# Designing a Minibinder for Ribosomal Protein eS24

The target is the small ribosomal subunit protein eS24 from the TACK group of archaea.

Target sequence: MEEAIEVVSKVSRKSIPRREYEIKVKHAGRGIPSRAELRKMLIPNLRENPDTTVIVKILGETGLQESKVIVHAYDDRGVMELFEPGHVLRKNFQIEEKEGEEGDKG

Starting binder: DAELTRMVREILPRVSDRNVRILVLLIKWQARQVLKLDSPGEQQALIAEAGSVPAGVSIKKFGLDPSRHDEIKSAFMDVKTQAVREVAAEQ

Structure prediction before any mutation:
């Protein structure tokens, strides 16, 4: 794990079959990474399945060159689709492909 | 799975077969978490919490009336109780 990524917490829920991560990403000298960039950087490092893992929130800290990223990772895609809001699913899997530029689903 | 499926369909008669199967999968997963606990008090607490989860998600995802929350929660707690019995018998 590079210094740029710090897993602040990992929580496994007892009532919902998902792991919830809070991650700090240091991006000094650059803007906040896009959701697509964060997916490519974070999900392999967490050893989670990209088809069942979503970036939920990207939160910049005031005045700092780092961001807080909330990730939910599931074991089953159907359960993920049940619990996650449609807008989170669309942002992570780029369902709005008619816009064309970032049509890659993952 | 037939009895759990029937019970969920009675709670949610207009939900697709796919989503009913996903809810049954979720409920069986929750039943397995209950059975990992040694204390009946802890088991009861998790059953109560787990009933709220499928009720809440069903209201949000399927557009059900939020005023029915307690009714739907109670029905899902019955499904969870049945699921615990079935999963325990499989072990």

All structures and rankings below come from computation on predicted interfaces; no experiment has tested them, and whether any design really binds is unknown.

## Helices 2 and 3 against the Ser15 loop and Glu81

The first step makes two substitutions in the binder, Ala50→Gln/His69→Phe. The result ranks far lower than the parent, the best design so far, which at this point is the starting binder. The parent is kept. Ala50, on helix 3, only grazes target Ser15, and His69, on helix 4, has no steady target contact. The variant has no reliable predicted placement, so its new contacts cannot be read. One possible reason is that the larger Gln crowds the space beside Ser15.

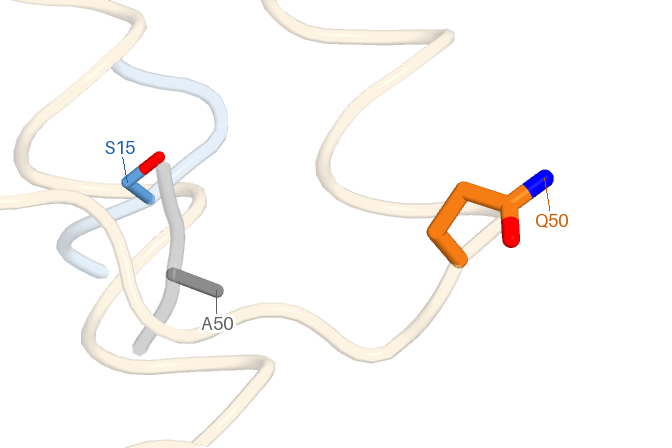
Ala50→Gln beside target Ser15, with the old side chain in gray, the new one in orange and the target in blue, the variant laid onto the earlier design's pose. Only one of the repeated predictions is pictured each time, with dashes for its possible hydrogen bonds; the text follows the consensus of the predictions, so the two can differ.

Next comes Gln30→Asn/Lys61→Asn, and predicted affinity decreases sharply; the parent stays. In the parent, the side chain of Gln30 on helix 2 hydrogen-bonds to the backbone of target Ser15. On helix 3, the Lys61 side chain does the same to the backbone of target Glu81 and Glu84, and also lies against Leu82. Asn is shorter than either original residue, so it may fail to reach these partners. The two losses cannot be told apart.

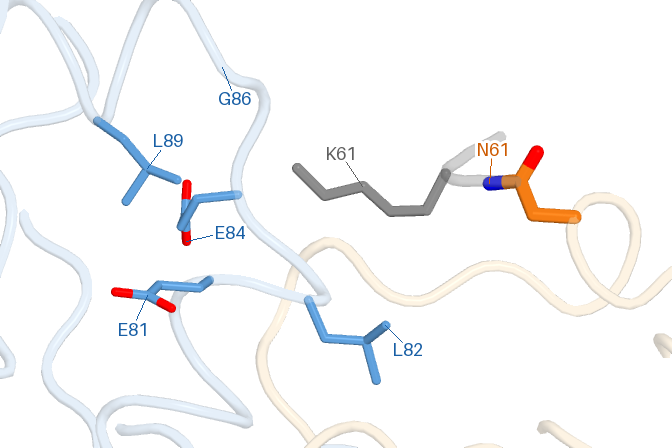
Lys61→Asn near target Glu81, Leu82, Glu84, Gly86 and Leu89, the variant laid onto the earlier design's pose.

The third step pairs Arg18→Lys with Gln33→Val, both on helix 2. It is predicted to be strongly deleterious, and the parent is unchanged. Arg18 forms a salt bridge with target Glu81, while Gln33 makes only slight contact with target Lys14. Lys keeps the positive charge, so charge alone may not be enough at position 18, although the change at Gln33 could also contribute.

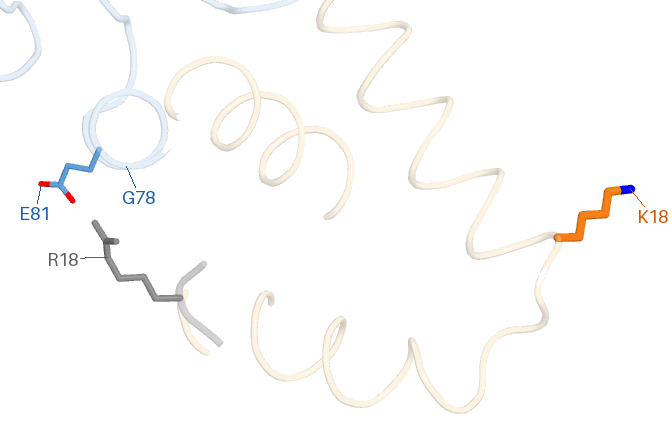
Arg18→Lys near target Gly78 and Glu81, the variant laid onto the earlier design's pose.

Leu26→Asn/Lys61→Met follows, and it too ranks far lower, leaving the parent in place. Leu26 sits on helix 2 against target Pro17 and Phe83, a greasy patch where a polar Asn is probably a poor match. Met at position 61 is uncharged and cannot replace the hydrogen bonds of Lys61. Either change could be responsible, and no dependable pose exists to show which.

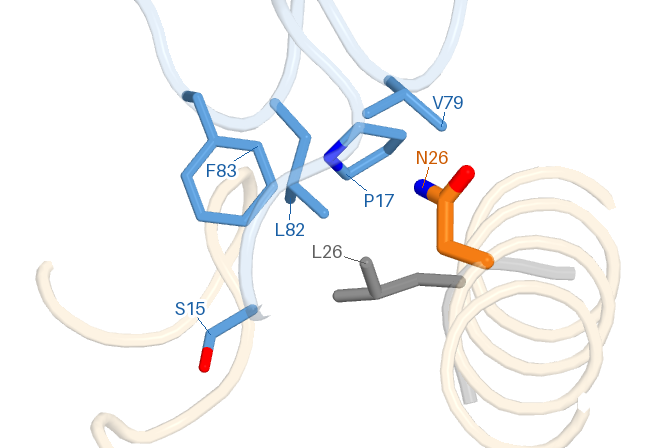
Leu26→Asn near target Ser15, Pro17, Val79, Leu82 and Phe83, the variant laid onto the earlier design's pose.

With Leu23→Phe/Trp29→Asp, both on helix 2, predicted binding is greatly reduced and the parent remains. Leu23 rests on target Leu82. Trp29 covers a longer stretch of the target, from Lys14 through Ser15 and Ile16 to Pro17. Asp is small and charged, so it likely gives up most of that broad aromatic contact, but the part played by the Phe is unknown.

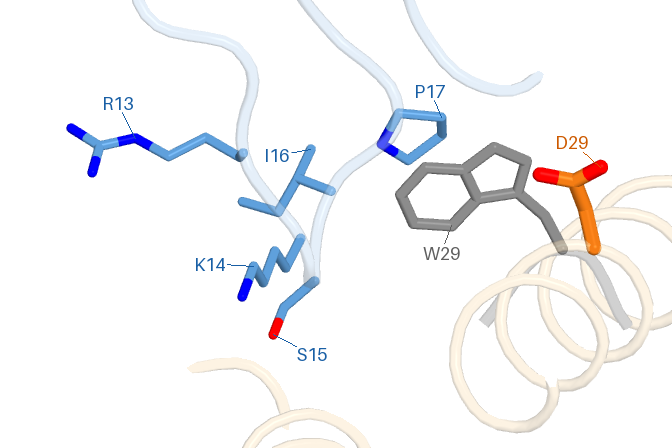
Trp29→Asp near target Arg13, Lys14, Ser15, Ile16 and Pro17, the variant laid onto the earlier design's pose.

Gln30→Arg/Val53→Leu is expected to hurt badly, and the parent is retained. Gln30 again loses its place beside the Ser15 backbone, this time to a longer, charged side chain. Val53, on helix 3, touches target Ser15, Ile16 and Phe83. Since both replacements are larger than the originals, crowding is a plausible cause, though the prediction settles on no clear arrangement.

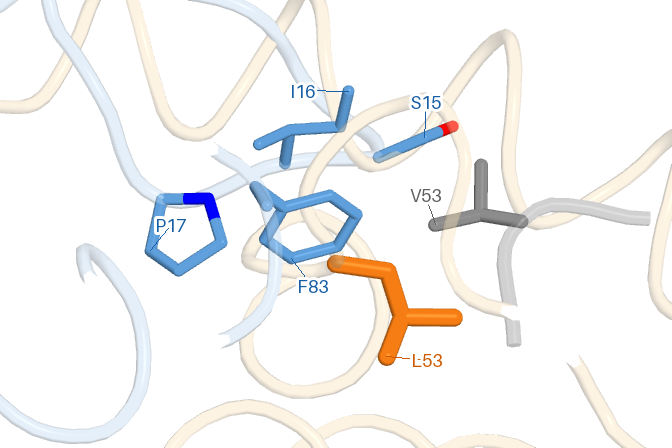
Val53→Leu near target Ser15, Ile16, Pro17 and Phe83, the variant laid onto the earlier design's pose.

## Positions 22, 25 and 26, facing Asp76 to Phe83

The substitutions Ile22→Leu/Phe62→Leu rank lower than the parent, a plain loss rather than a drastic one, and are not carried forward. Ile22, on helix 2, nestles against target Gly78, Val79 and Leu82. Phe62, on helix 3, just brushes Leu82. Leu is as greasy as Ile but branches farther from the backbone, so side-chain shape may matter at position 22. The variant's own contacts are too uncertain to confirm this.

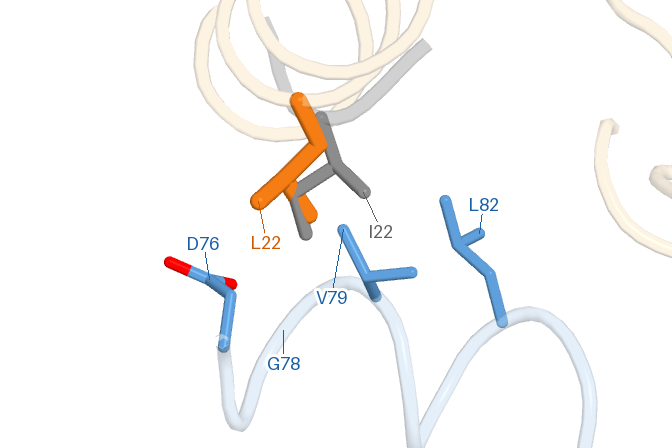
Ile22→Leu near target Asp76, Gly78, Val79 and Leu82.

In the next step, position 22 changes again: Ile22→Val/Leu25→Arg. This design ranks higher and becomes the new parent. Val22 keeps all three of Ile22's contacts, with target Gly78, Val79 and Leu82. Leu25, also on helix 2, has only light contact with target Asp76 and Val79, whereas Arg25 forms a salt bridge with Asp76. That pairing of opposite charges probably helps, but the step does not test it apart from the Val.

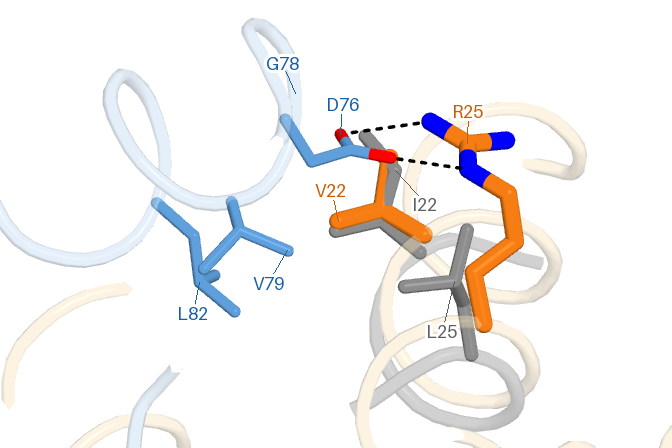
Ile22→Val/Leu25→Arg near target Asp76, Gly78, Val79 and Leu82.

From this parent, Leu26→Gln/Phe62→Val causes a large fall in predicted affinity, and the parent stands. Leu26 still lies against target Pro17 and Phe83, and Phe62 now packs against target Leu82. Gln is close to Leu in size but polar, which again suggests that the Pro17 and Phe83 patch calls for a greasy side chain. The smaller Val at position 62 may also contribute.

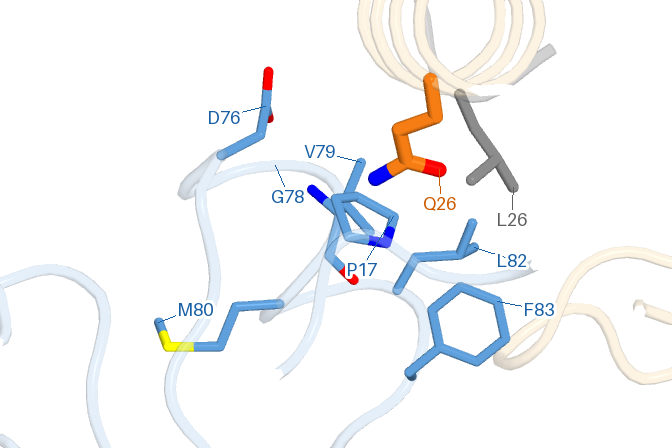
Leu26→Gln near target Pro17, Asp76, Gly78, Val79, Met80, Leu82 and Phe83, the variant laid onto the earlier design's pose.

## Helix 2 from Arg18 to Leu37's loop

Trp29→Tyr/Leu37→Val ranks lower, and the parent is kept. Here the new contacts are visible. Trp29 spans target Lys14, Ser15, Ile16 and Pro17; Tyr29 packs only on Pro17, while its side chain hydrogen-bonds to the backbone of Lys14. Leu37, in a loop, loses its faint touch on Lys14 when it becomes Val. Elsewhere, Leu26 exchanges Pro17 for Ile16, and Val53 lets go of Ile16. The smaller aromatic ring probably covers too little of the loop for its new hydrogen bond to compensate.

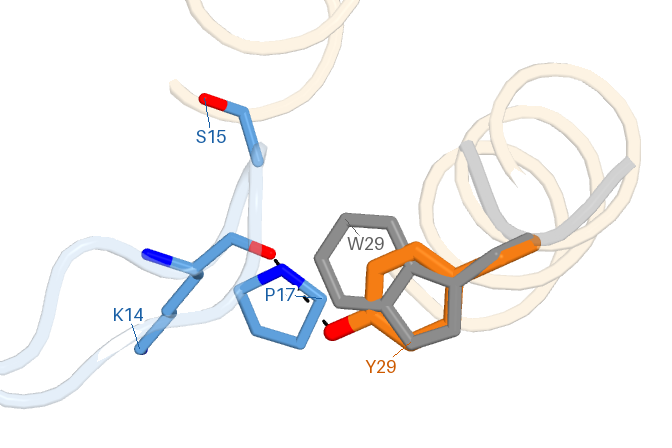
Trp29→Tyr near target Lys14, Ser15 and Pro17, the old binder laid onto the new pose.

Another helix 2 pair, Arg18→Glu/Gln33→Met, is predicted to be severely deleterious, so the parent does not change. Glu18 would place a negative charge where Arg18 meets the negative target Glu81, and repulsion is the likely problem. Gln33 makes only marginal contact with target Lys14, but its replacement is not tested alone.

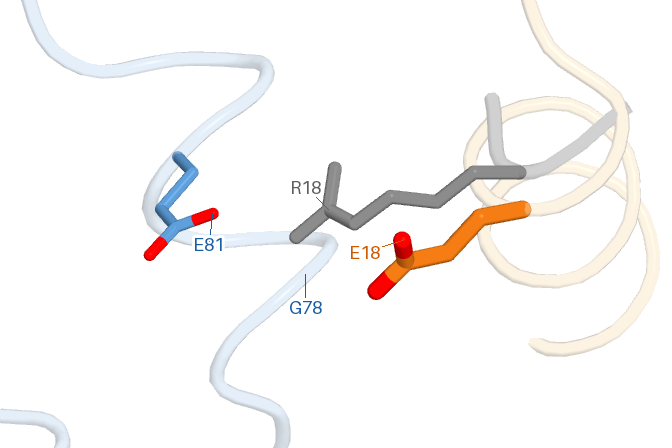
Arg18→Glu near target Gly78 and Glu81, the variant laid onto the earlier design's pose.

## Helices 3 and 4 and the chain's start

Pro54→Gly, on helix 3, and Ala75→Gly, on helix 4, come together. Predicted affinity increases, and this design is the next parent. Neither position has a steady target contact before or after. The one listed difference is a loss, as Leu23 no longer packs on target Leu82, so the contacts do not explain the gain.

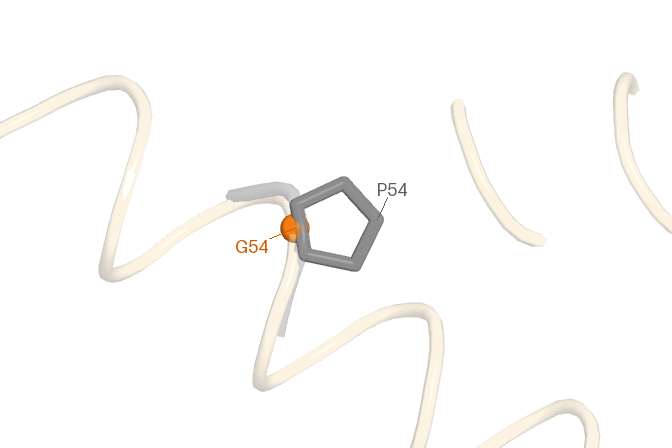
Pro54→Gly, the old binder laid onto the new pose, with no target residue close enough to be drawn.

Arg14→Tyr/Val57→Tyr ranks far lower, and the parent holds. Position 14, in a loop, is without steady target contact in either form. On helix 3, Val57 packs on target Leu82 and Phe83; Tyr57 keeps Phe83 but swaps Leu82 for Ile16. Leu23 regains its contact with Leu82, yet this does not rescue the design. The much bulkier Tyr may disturb a close fit around position 57.

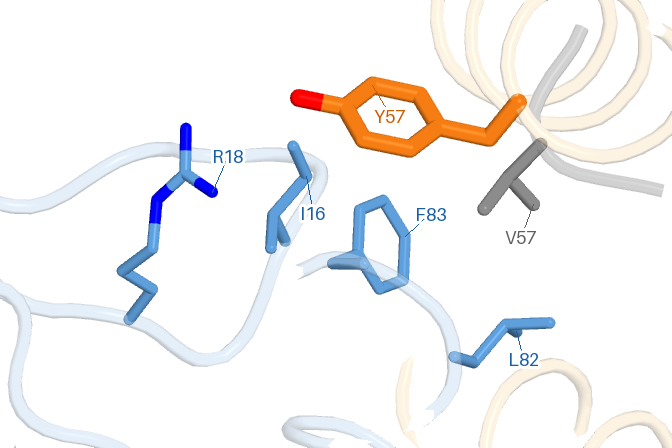
Val57→Tyr near target Ile16, Arg18, Leu82 and Phe83.

Ala2→Pro, on helix 1, and Lys80→Leu, on helix 4, are expected to help: the design ranks higher and replaces the parent. Neither residue steadily touches the target before or after the change. The interface therefore offers no reason for the improvement, nor any way to divide it between the two.

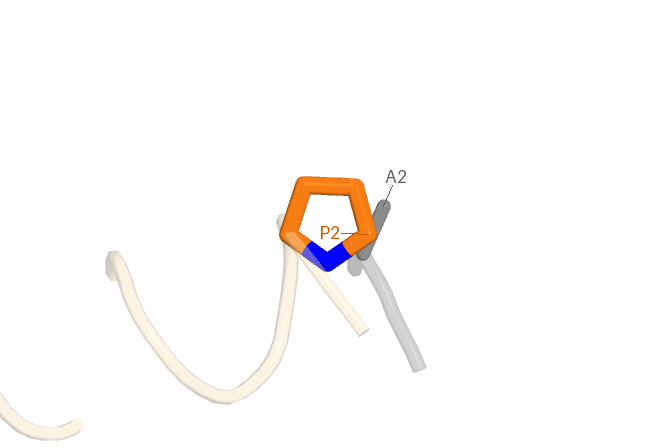
Ala2→Pro, with no target residue close enough to be drawn.

On helix 3, Pro40→Glu/Ala50→Ser is predicted to be neutral, and the parent is retained. Position 40 has no steady target contact in either form. Ser50, like Ala50, only skims target Ser15, while nearby Leu46 loses its packing on that same residue. Ser is only slightly larger than Ala, which may be why position 50 accepts it.

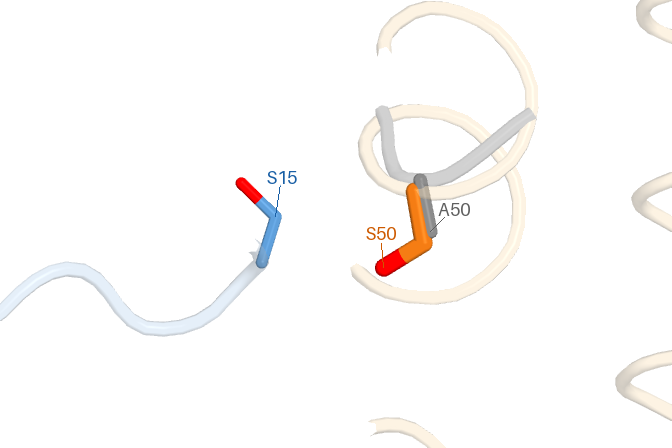
Ala50→Ser near target Ser15.

Leu26→Gly/Ala50→Leu then brings a steep drop in predicted binding, and the parent stays. Gly26 has no side chain to fill the space against target Pro17 and Phe83, while Leu50 puts a much larger group beside Ser15. Either could account for the fall, but the variant has no trustworthy pose to separate them.

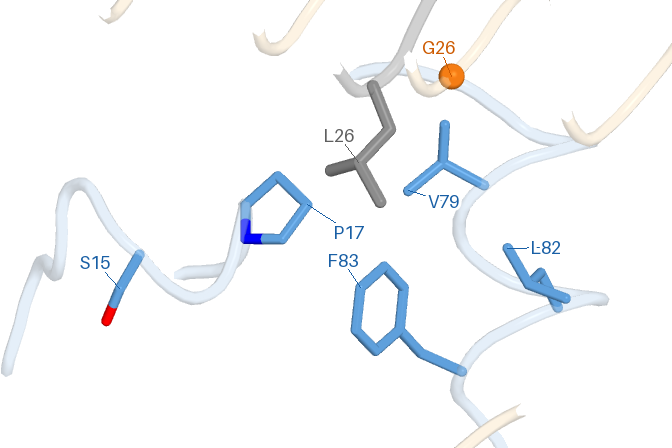
Leu26→Gly near target Ser15, Pro17, Val79, Leu82 and Phe83.

## The whole interface

The best design overall is the parent that carries Ala2→Pro, Ile22→Val, Leu25→Arg, Pro54→Gly, Ala75→Gly and Lys80→Leu. It ranks far higher than the starting binder, with a confidently predicted interface.

Final binder: DPELTRMVREILPRVSDRNVRVLVRLIKWQARQVLKLDSPGEQQALIAEAGSVGAGVSIKKFGLDPSRHDEIKSGFMDVLTQAVREVAAEQ

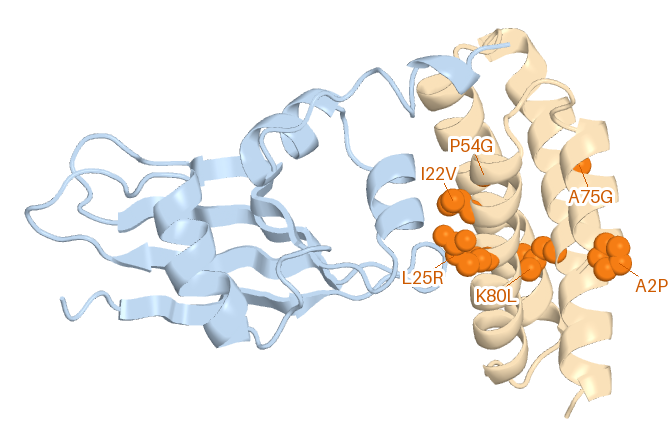
The whole final complex, with the target in pale blue, the binder in pale orange and the side chains that differ from the start as orange spheres.

The predictions favor a binder that presents helices 2 and 3 to two parts of this target: the loop from Lys14 to Pro17 and the stretch from Asp76 to Phe83.

At the loop, binder position 29 favors a broad aromatic side chain: Trp outranks the designs with Tyr or Asp. Position 30 favors Gln, whose side chain reaches the Ser15 backbone; designs with Asn or Arg fall far behind. Position 50 seems to need something small, since Ser is neutral while the designs with Gln or Leu rank far lower.

Between the two parts, position 26 favors a greasy Leu against Pro17 and Phe83. Asn, Gln and Gly all appear in much weaker predicted designs. Val suits positions 53 and 57, where the larger Leu and Tyr, respectively, accompany large losses.

Along the second stretch, acidic target residues favor positive partners: Arg18 for Glu81 and Arg25 for Asp76. Position 22 favors Val over Ile or Leu, though the gain over Ile arrives together with Arg25. Lys61 combines hydrogen bonds to the target backbone with packing on Leu82, and neither Asn nor Met appears to replace it. Phe62 is best kept, as both designs that shrink it rank lower.

What to avoid, then, is polar or missing side chains at position 26, negative charge facing Glu81, and extra bulk at positions 50, 53 and 57. These lessons remain tentative, because every step changes two residues at once. The gains from substitutions away from the interface are useful but unexplained. The final design's contacts with target Asp104, from Ser16, Asn19 and Phe62, also merit care: no step changes Ser16 or Asn19, so their importance is untested.